The target was the hydrogenase maturation nickel metallochaperone HypA from an unclassified Candidatus Omnitrophota.

Target (residues unprefixed): MHETHLIKNILKYLEEEEKVSSRKIRKVYIALSEFGGISREHFLEHYRQESRGSRWNNLDIEFKKRIFGPELEITRIDFNPLN

Starting antibody Fv (heavy chain H:, light chain L:, each numbered sequentially): VH: EVQLQESGPSLVKPSQTLSLTCSVTGDSITRHAWSWIRKFPGNKLEYMGYIDEDDDKDYHPSLKSRISITRDTSKNQYYLQLNSVTTEDTATYYCARVPGLYWGQGTSVTVSS VL: DIVLTQSPATLSVTPGDSVSLSCRASQSISKALHWYQQKSHESPRLLIKYASIRESGIPSRFSGSGSGTDFTLSINSVETEDFGMYFCQQQYTSLVTFGGGTKLEIK

All structures and changes in binding came from computation, not experiment.

In trial 1, the complex bearing H:E53D and H:L101D was predicted to be looser than the starting baseline. Shortening H:E53 in CDR-H2 took its negative charge away from the like-charged E34, but neither aspartate found a steady partner. The contacts did not explain the loss.

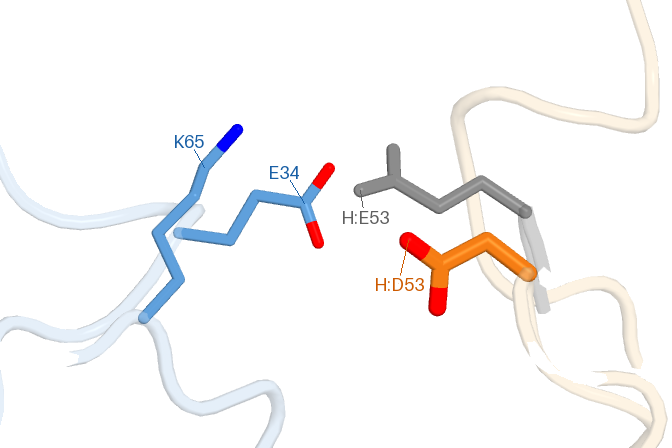
H:E53D is shown with target E34 and K65, the old side chain in gray, the new in orange and target residues in blue. Each close-up shows one of several predicted models, with close polar atoms joined by dashes; a bond that most other predictions lack is treated as absent in the text.

With H:R31S, H:D56N, L:S30G and L:T93N in trial 2, modelled binding appeared diminished. All lay at the margins. H:31 traded a faint contact with E34 for one with K65, L:30 stopped brushing P70, L:93 still grazed F68, and H:56 remained unengaged. No single cause stood out.

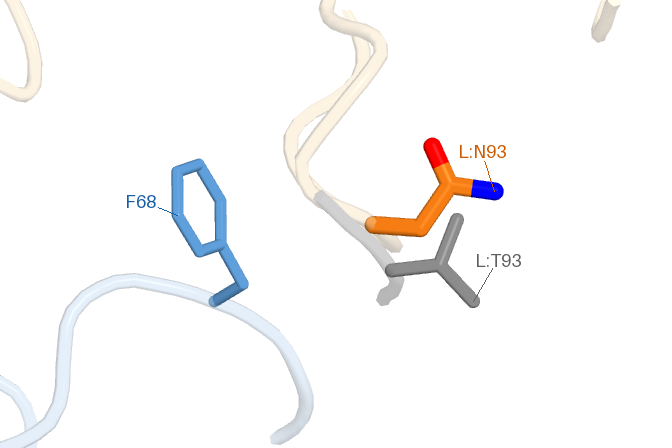
L:T93N is shown with target F68.

Swapping in H:D52F, L:S30L, L:Y92N and L:T93A in trial 3 was predicted to leave a much weaker binder. The variant could not be placed reliably, so its contacts were unknown. L:Y92 in CDR-L3 had rested against G69 and P70, while the other positions had only skimmed the same target loop. Losing that ring or adding bulk nearby may have spoiled the fit.

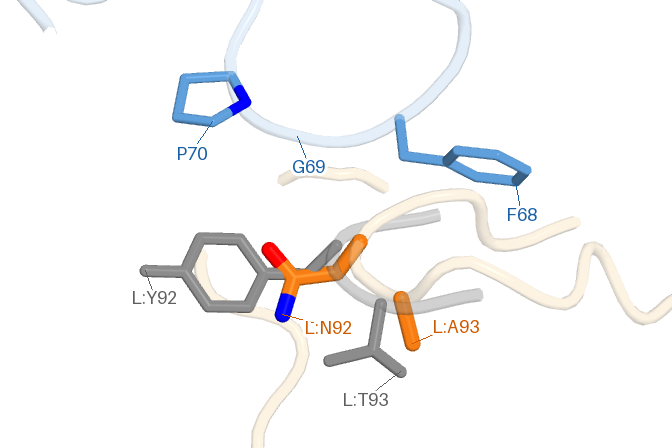
L:Y92N and L:T93A are shown with target F68, G69 and P70.

Once the binder acquired H:Y50K and L:Y92F in trial 4, the complex was computed to be less stable. H:Y50 in CDR-H2 had lain against F68, whereas lysine met I67 instead, and L:V96 also lost F68. L:F92 kept the backbone hydrogen bond to G69 but no longer nestled against G69 and P70. A poorer enclosure of this loop was a plausible cause.

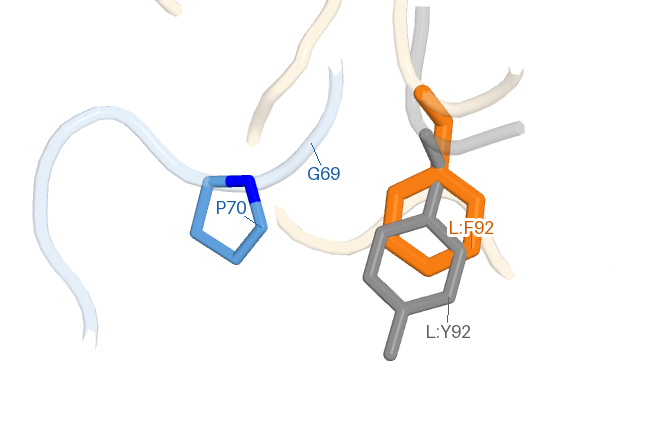
L:Y92F is shown with target G69 and P70.

In trial 5, the complex carrying H:P99D, L:S30G, L:Y50K and L:T93A was predicted to be far looser than the baseline. No dependable binding mode emerged. H:P99 had touched F35, and L:Y50 in CDR-L2 had hydrogen-bonded to S33 while covering F35, G36 and E71. Charges at both positions may have suited the nonpolar F35 poorly.

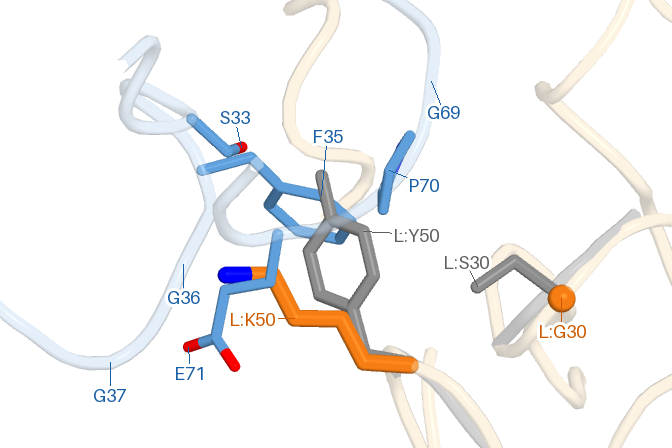
L:Y50K and L:S30G, laid onto the earlier design's pose, are shown with target S33, F35, G36, G37, G69, P70 and E71.

In the presence of H:E53D and L:T93G in trial 6, predicted binding was reduced. Again H:D53 withdrew from E34 without finding a partner, and L:G93 grazed F68 as threonine had. Removing an apparent repulsion was not enough, though the contacts did not reveal what was lost.

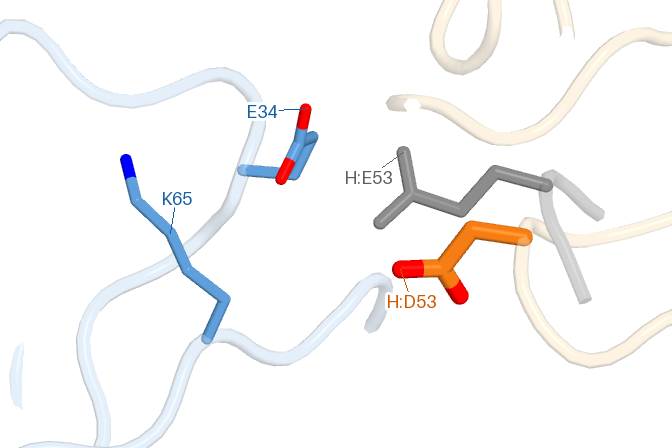
H:E53D is shown with target E34 and K65.

Introducing H:L101D and L:Q91S in trial 7 was expected to make a stronger binder. In CDR-H3, H:D101 reached F35, which the leucine had not steadily touched. In CDR-L3, serine gave up glutamine's hydrogen bond to the I67 backbone and its contact with F68, but preserved the backbone bond to G69. H:V98 now met F68, suggesting that the smaller residue let the target settle closer to CDR-H3. Both mutations entered the baseline, their separate effects unknown.

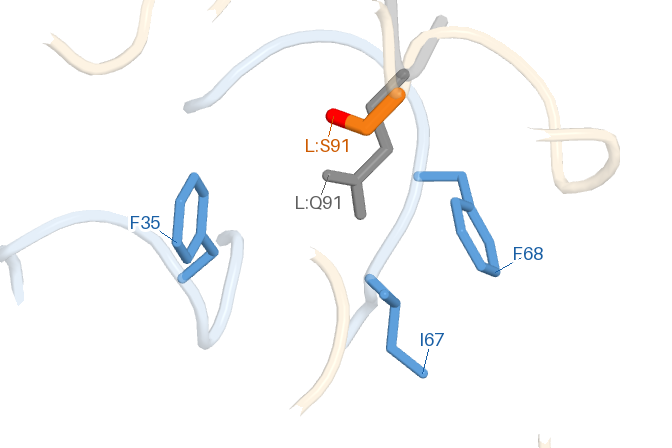
L:Q91S is shown with target F35, I67 and F68.

Given H:Y50L and L:K49H in trial 8, the modelled complex was less stable. The framework residue L:K49 had lain along F35 and hydrogen-bonded to its backbone, but the shorter histidine merely contacted G36. H:L50 met I67 instead of F68. The pose shifted, with F35 leaving H:D101 and L:L46 for H:Y47, and F68 leaving H:V98 for H:D58. The original residues probably helped seat the two target rings.

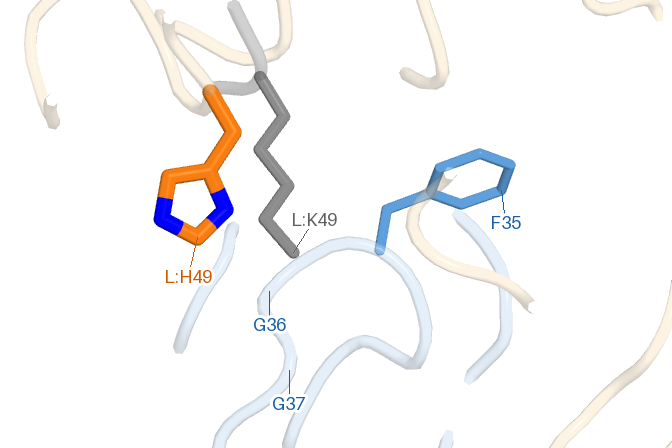
L:K49H is shown with target F35, G36 and G37.

The complex with H:H32Y and H:D101G in trial 9 was computed to be much looser than the baseline. Its arrangement was too uncertain to interpret. Glycine removed a side chain that had contacted F35, and tyrosine added bulk where H:H32 in CDR-H1 had brushed E34. Either could have been responsible.

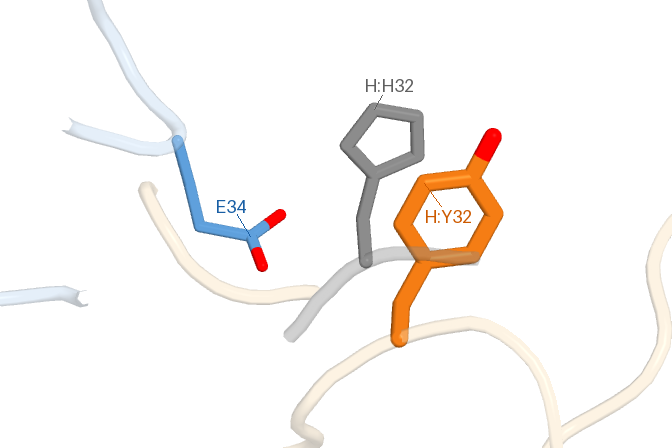
H:H32Y is shown with target E34.

With L:I53T and L:Y92R in trial 10, binding appeared greatly diminished in the prediction. L:T53 maintained the contact with the target's H2, but L:R92 lost the backbone bond to G69 and only skimmed that loop. F68 parted from H:V98, and F35 from H:D101 and L:L46. New contacts, including a hydrogen bond from L:Y50 to G69, did not compensate, which suggested that the CDR-L3 backbone pairing helped align the interface.

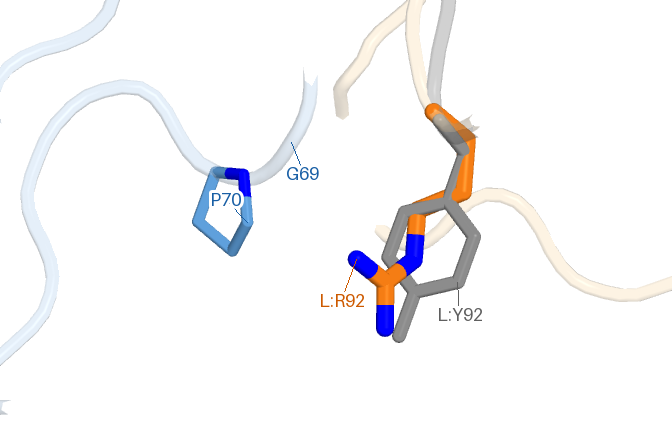
L:Y92R is shown with target G69 and P70.

Substituting H:V98Y, H:G100F, L:A32H and L:K49S in trial 11 was predicted to produce a far weaker binder. No trustworthy pose was found. Rings replaced small residues beside F68, F35 and G69, while the lysine that had bonded to the F35 backbone was removed. Crowding and the loss of that anchor were both possible explanations.

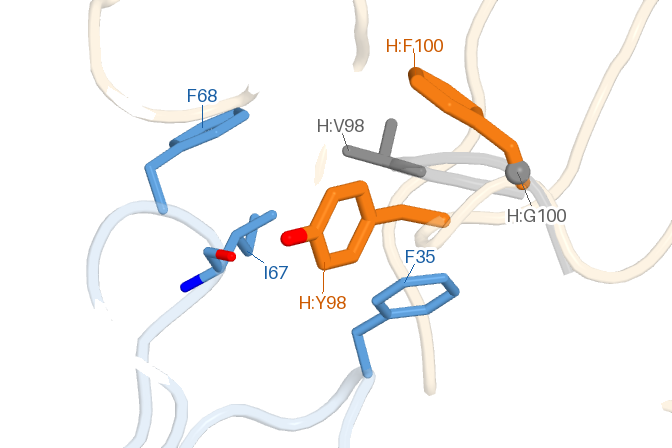
H:V98Y and H:G100F, laid onto the earlier design's pose, are shown with target F35, I67 and F68.

After the binder acquired L:A32V and L:S94P in trial 12, the complex was expected to be more stable. Alanine in CDR-L1 had scarcely reached G69, whereas valine fitted against both G69 and P70. L:P94 retained serine's contact with F68 and may have stiffened CDR-L3. H:R31 gained a backbone hydrogen bond to K65, and H:E53 no longer sat close to E34, although L:Y50 and L:Y92 each lost some packing. The pair was carried forward, perhaps benefiting from a snugger nonpolar fit around the loop.

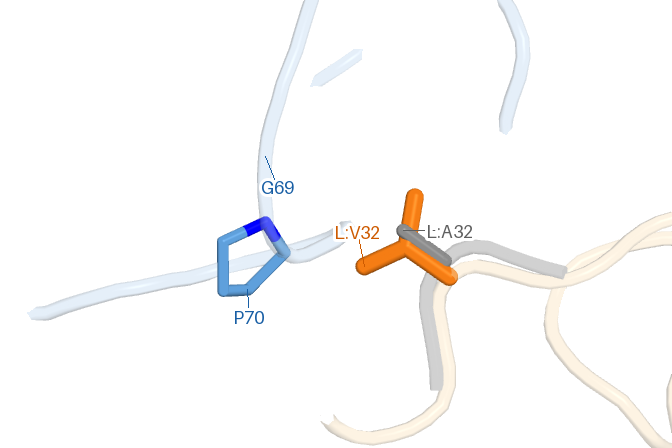
L:A32V is shown with target G69 and P70.

In trial 13, the complex bearing H:Y50M and L:T93I was predicted to be far looser than the new baseline. Like lysine and leucine before it, H:M50 contacted I67 in place of F68. H:V98 also lost F68, and P70 slipped from L:V32 and L:Y92, while L:I93 remained marginal. The recurring pattern suggested a need for the aromatic ring at H:50, although it was never replaced alone.

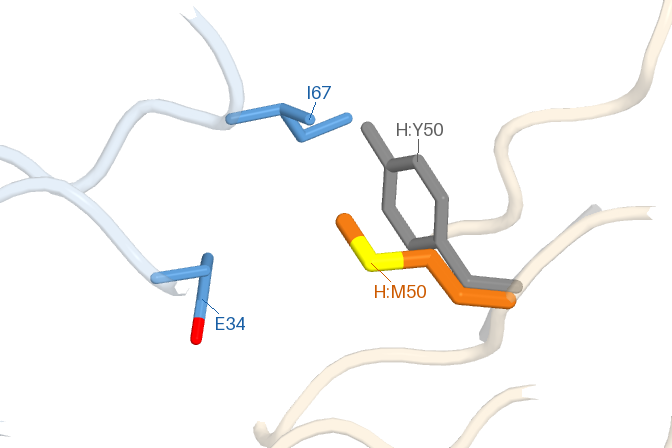
H:Y50M is shown with target E34 and I67, the old binder laid onto the new pose.

In the presence of H:V98G and H:P99V in trial 14, computed binding was about unchanged. Glycine surrendered the contacts of H:V98 with I67 and F68, but H:V99 spanned F35 and F68, where proline had reached only F35. H:A33 gained a backbone hydrogen bond to E34 and joined H:Y50 against I67. Gains and losses seemingly balanced, and the baseline stood.

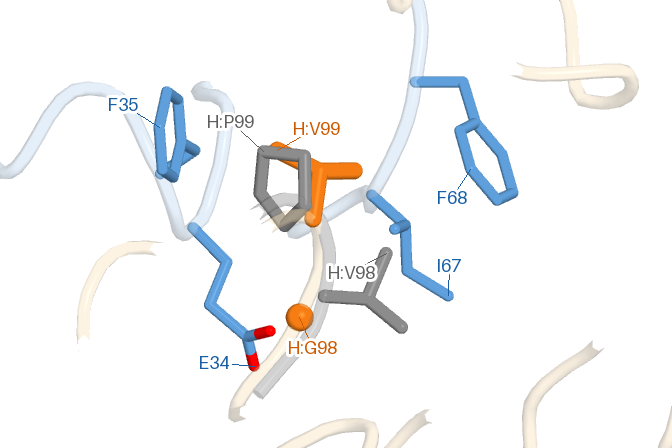
H:P99V and H:V98G are shown with target E34, F35, I67 and F68.

Swapping in H:D58G and L:Y92L in trial 15 was predicted to leave a roughly equal binder. H:58 had no steady contact before or after. L:L92 lost tyrosine's contact with P70 but kept the backbone bond to G69, and H:A33 gained I67. The ring at L:92 thus seemed dispensable here, possibly because L:V32 now covered P70. Neither mutation was kept.

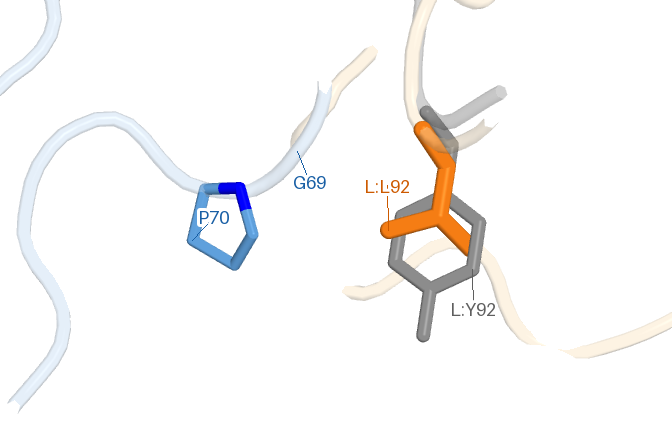
L:Y92L is shown with target G69 and P70.

With H:G100V and L:K49S installed in trial 16, the modelled complex was much less stable. H:V100 made fuller contact with F35 than glycine had, but L:S49 lost lysine's hydrogen bond to the F35 backbone and its packing with F35 and G36. F68 came away from H:Y50 and H:V98, and H:R31 lost K65. Despite new contacts with I67 and E34, the missing anchor or the added bulk apparently unseated the target.

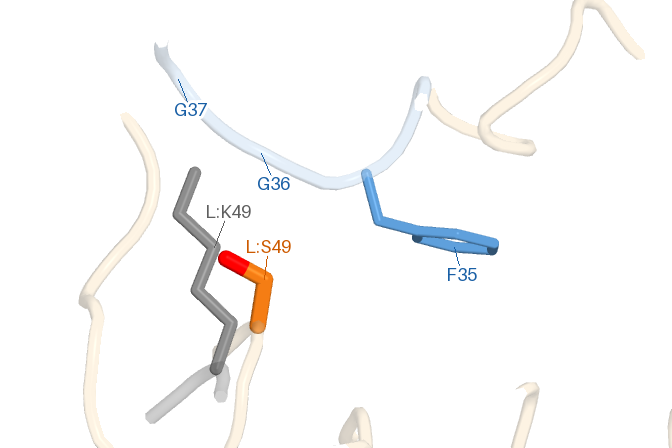
L:K49S is shown with target F35, G36 and G37.

In trial 17, the complex bearing H:D52S, H:E53D, H:P99V and L:Y92L was predicted to be tighter than the baseline. H:S52 lightly touched I67, and H:D53 preserved a salt bridge to K65 that H:E53 had by then formed, a partner missing in trials 1 and 6. H:V99 spanned F35 and F68, while L:L92 left P70 but held the bond to G69. H:A33 bonded to E34 and, with H:Y50, contacted I67, whereas H:R31 lost K65 and H:V98 lost I67 and F68. Much of this echoed trial 14, but H:V98 was still present to contact E34 and F35, which may have helped. All four mutations were kept, with none individually credited.

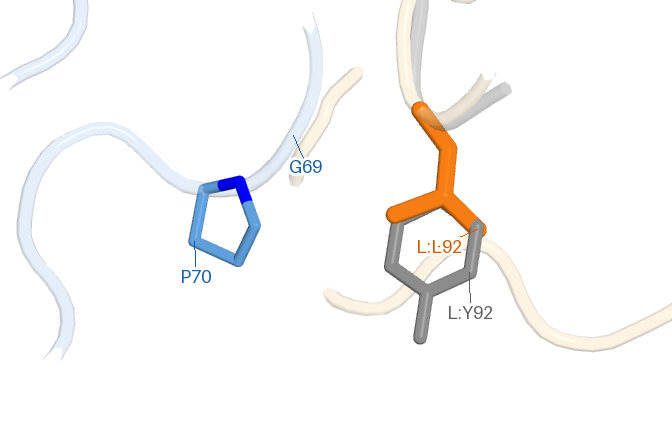
L:Y92L is shown with target G69 and P70.

This was the best design overall, with a confidently modelled interface and far stronger predicted binding than the start. It carried H:D52S, H:E53D, H:P99V, H:L101D, L:A32V, L:Q91S, L:Y92L and L:S94P.

Final Fv: VH: EVQLQESGPSLVKPSQTLSLTCSVTGDSITRHAWSWIRKFPGNKLEYMGYISDDDDKDYHPSLKSRISITRDTSKNQYYLQLNSVTTEDTATYYCARVVGDYWGQGTSVTVSS VL: DIVLTQSPATLSVTPGDSVSLSCRASQSISKVLHWYQQKSHESPRLLIKYASIRESGIPSRFSGSGSGTDFTLSINSVETEDFGMYFCQQSLTPLVTFGGGTKLEIK

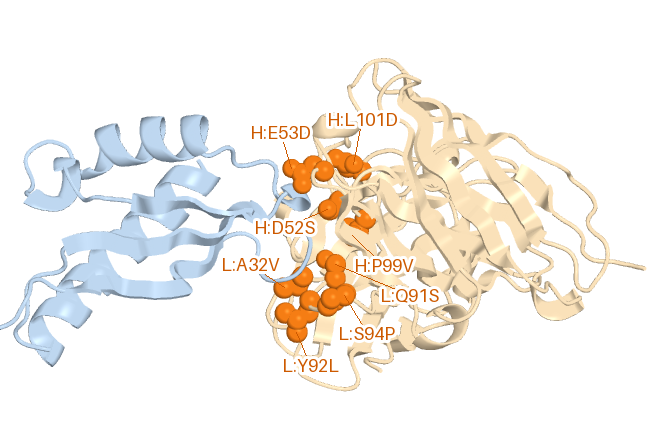
The whole final complex is shown with the target in pale blue, the binder in pale orange and side chains differing from the start as orange spheres.

The predictions favored a binder that enclosed the target's F35 and F68. Around the helical F35, they favored valines at H:98 and H:99, supported by H:D101, L:H34 and L:L46, with lysine at L:49 bonding to the F35 and G36 backbone and tyrosine at L:50 bonding to S33. Around F68, they favored tyrosine at H:50 and the compact nonpolar H:V99, L:P94 and L:V96. The G69–P70 stretch suited valine at L:32 and backbone hydrogen bonds from L:91 and L:92, with serine at the former and tyrosine or leucine at the latter. At the polar edge, an acid at H:53 paired with K65, while H:H32 and H:A33 bonded to E34.

Designs fared worse in the predictions when they replaced H:Y50 or L:K49, put charges at H:99 and L:50, enlarged H:G100, or placed arginine or asparagine at L:92. Because mutations always came in groups, these preferences were inferences, best supported where the same contact was lost repeatedly.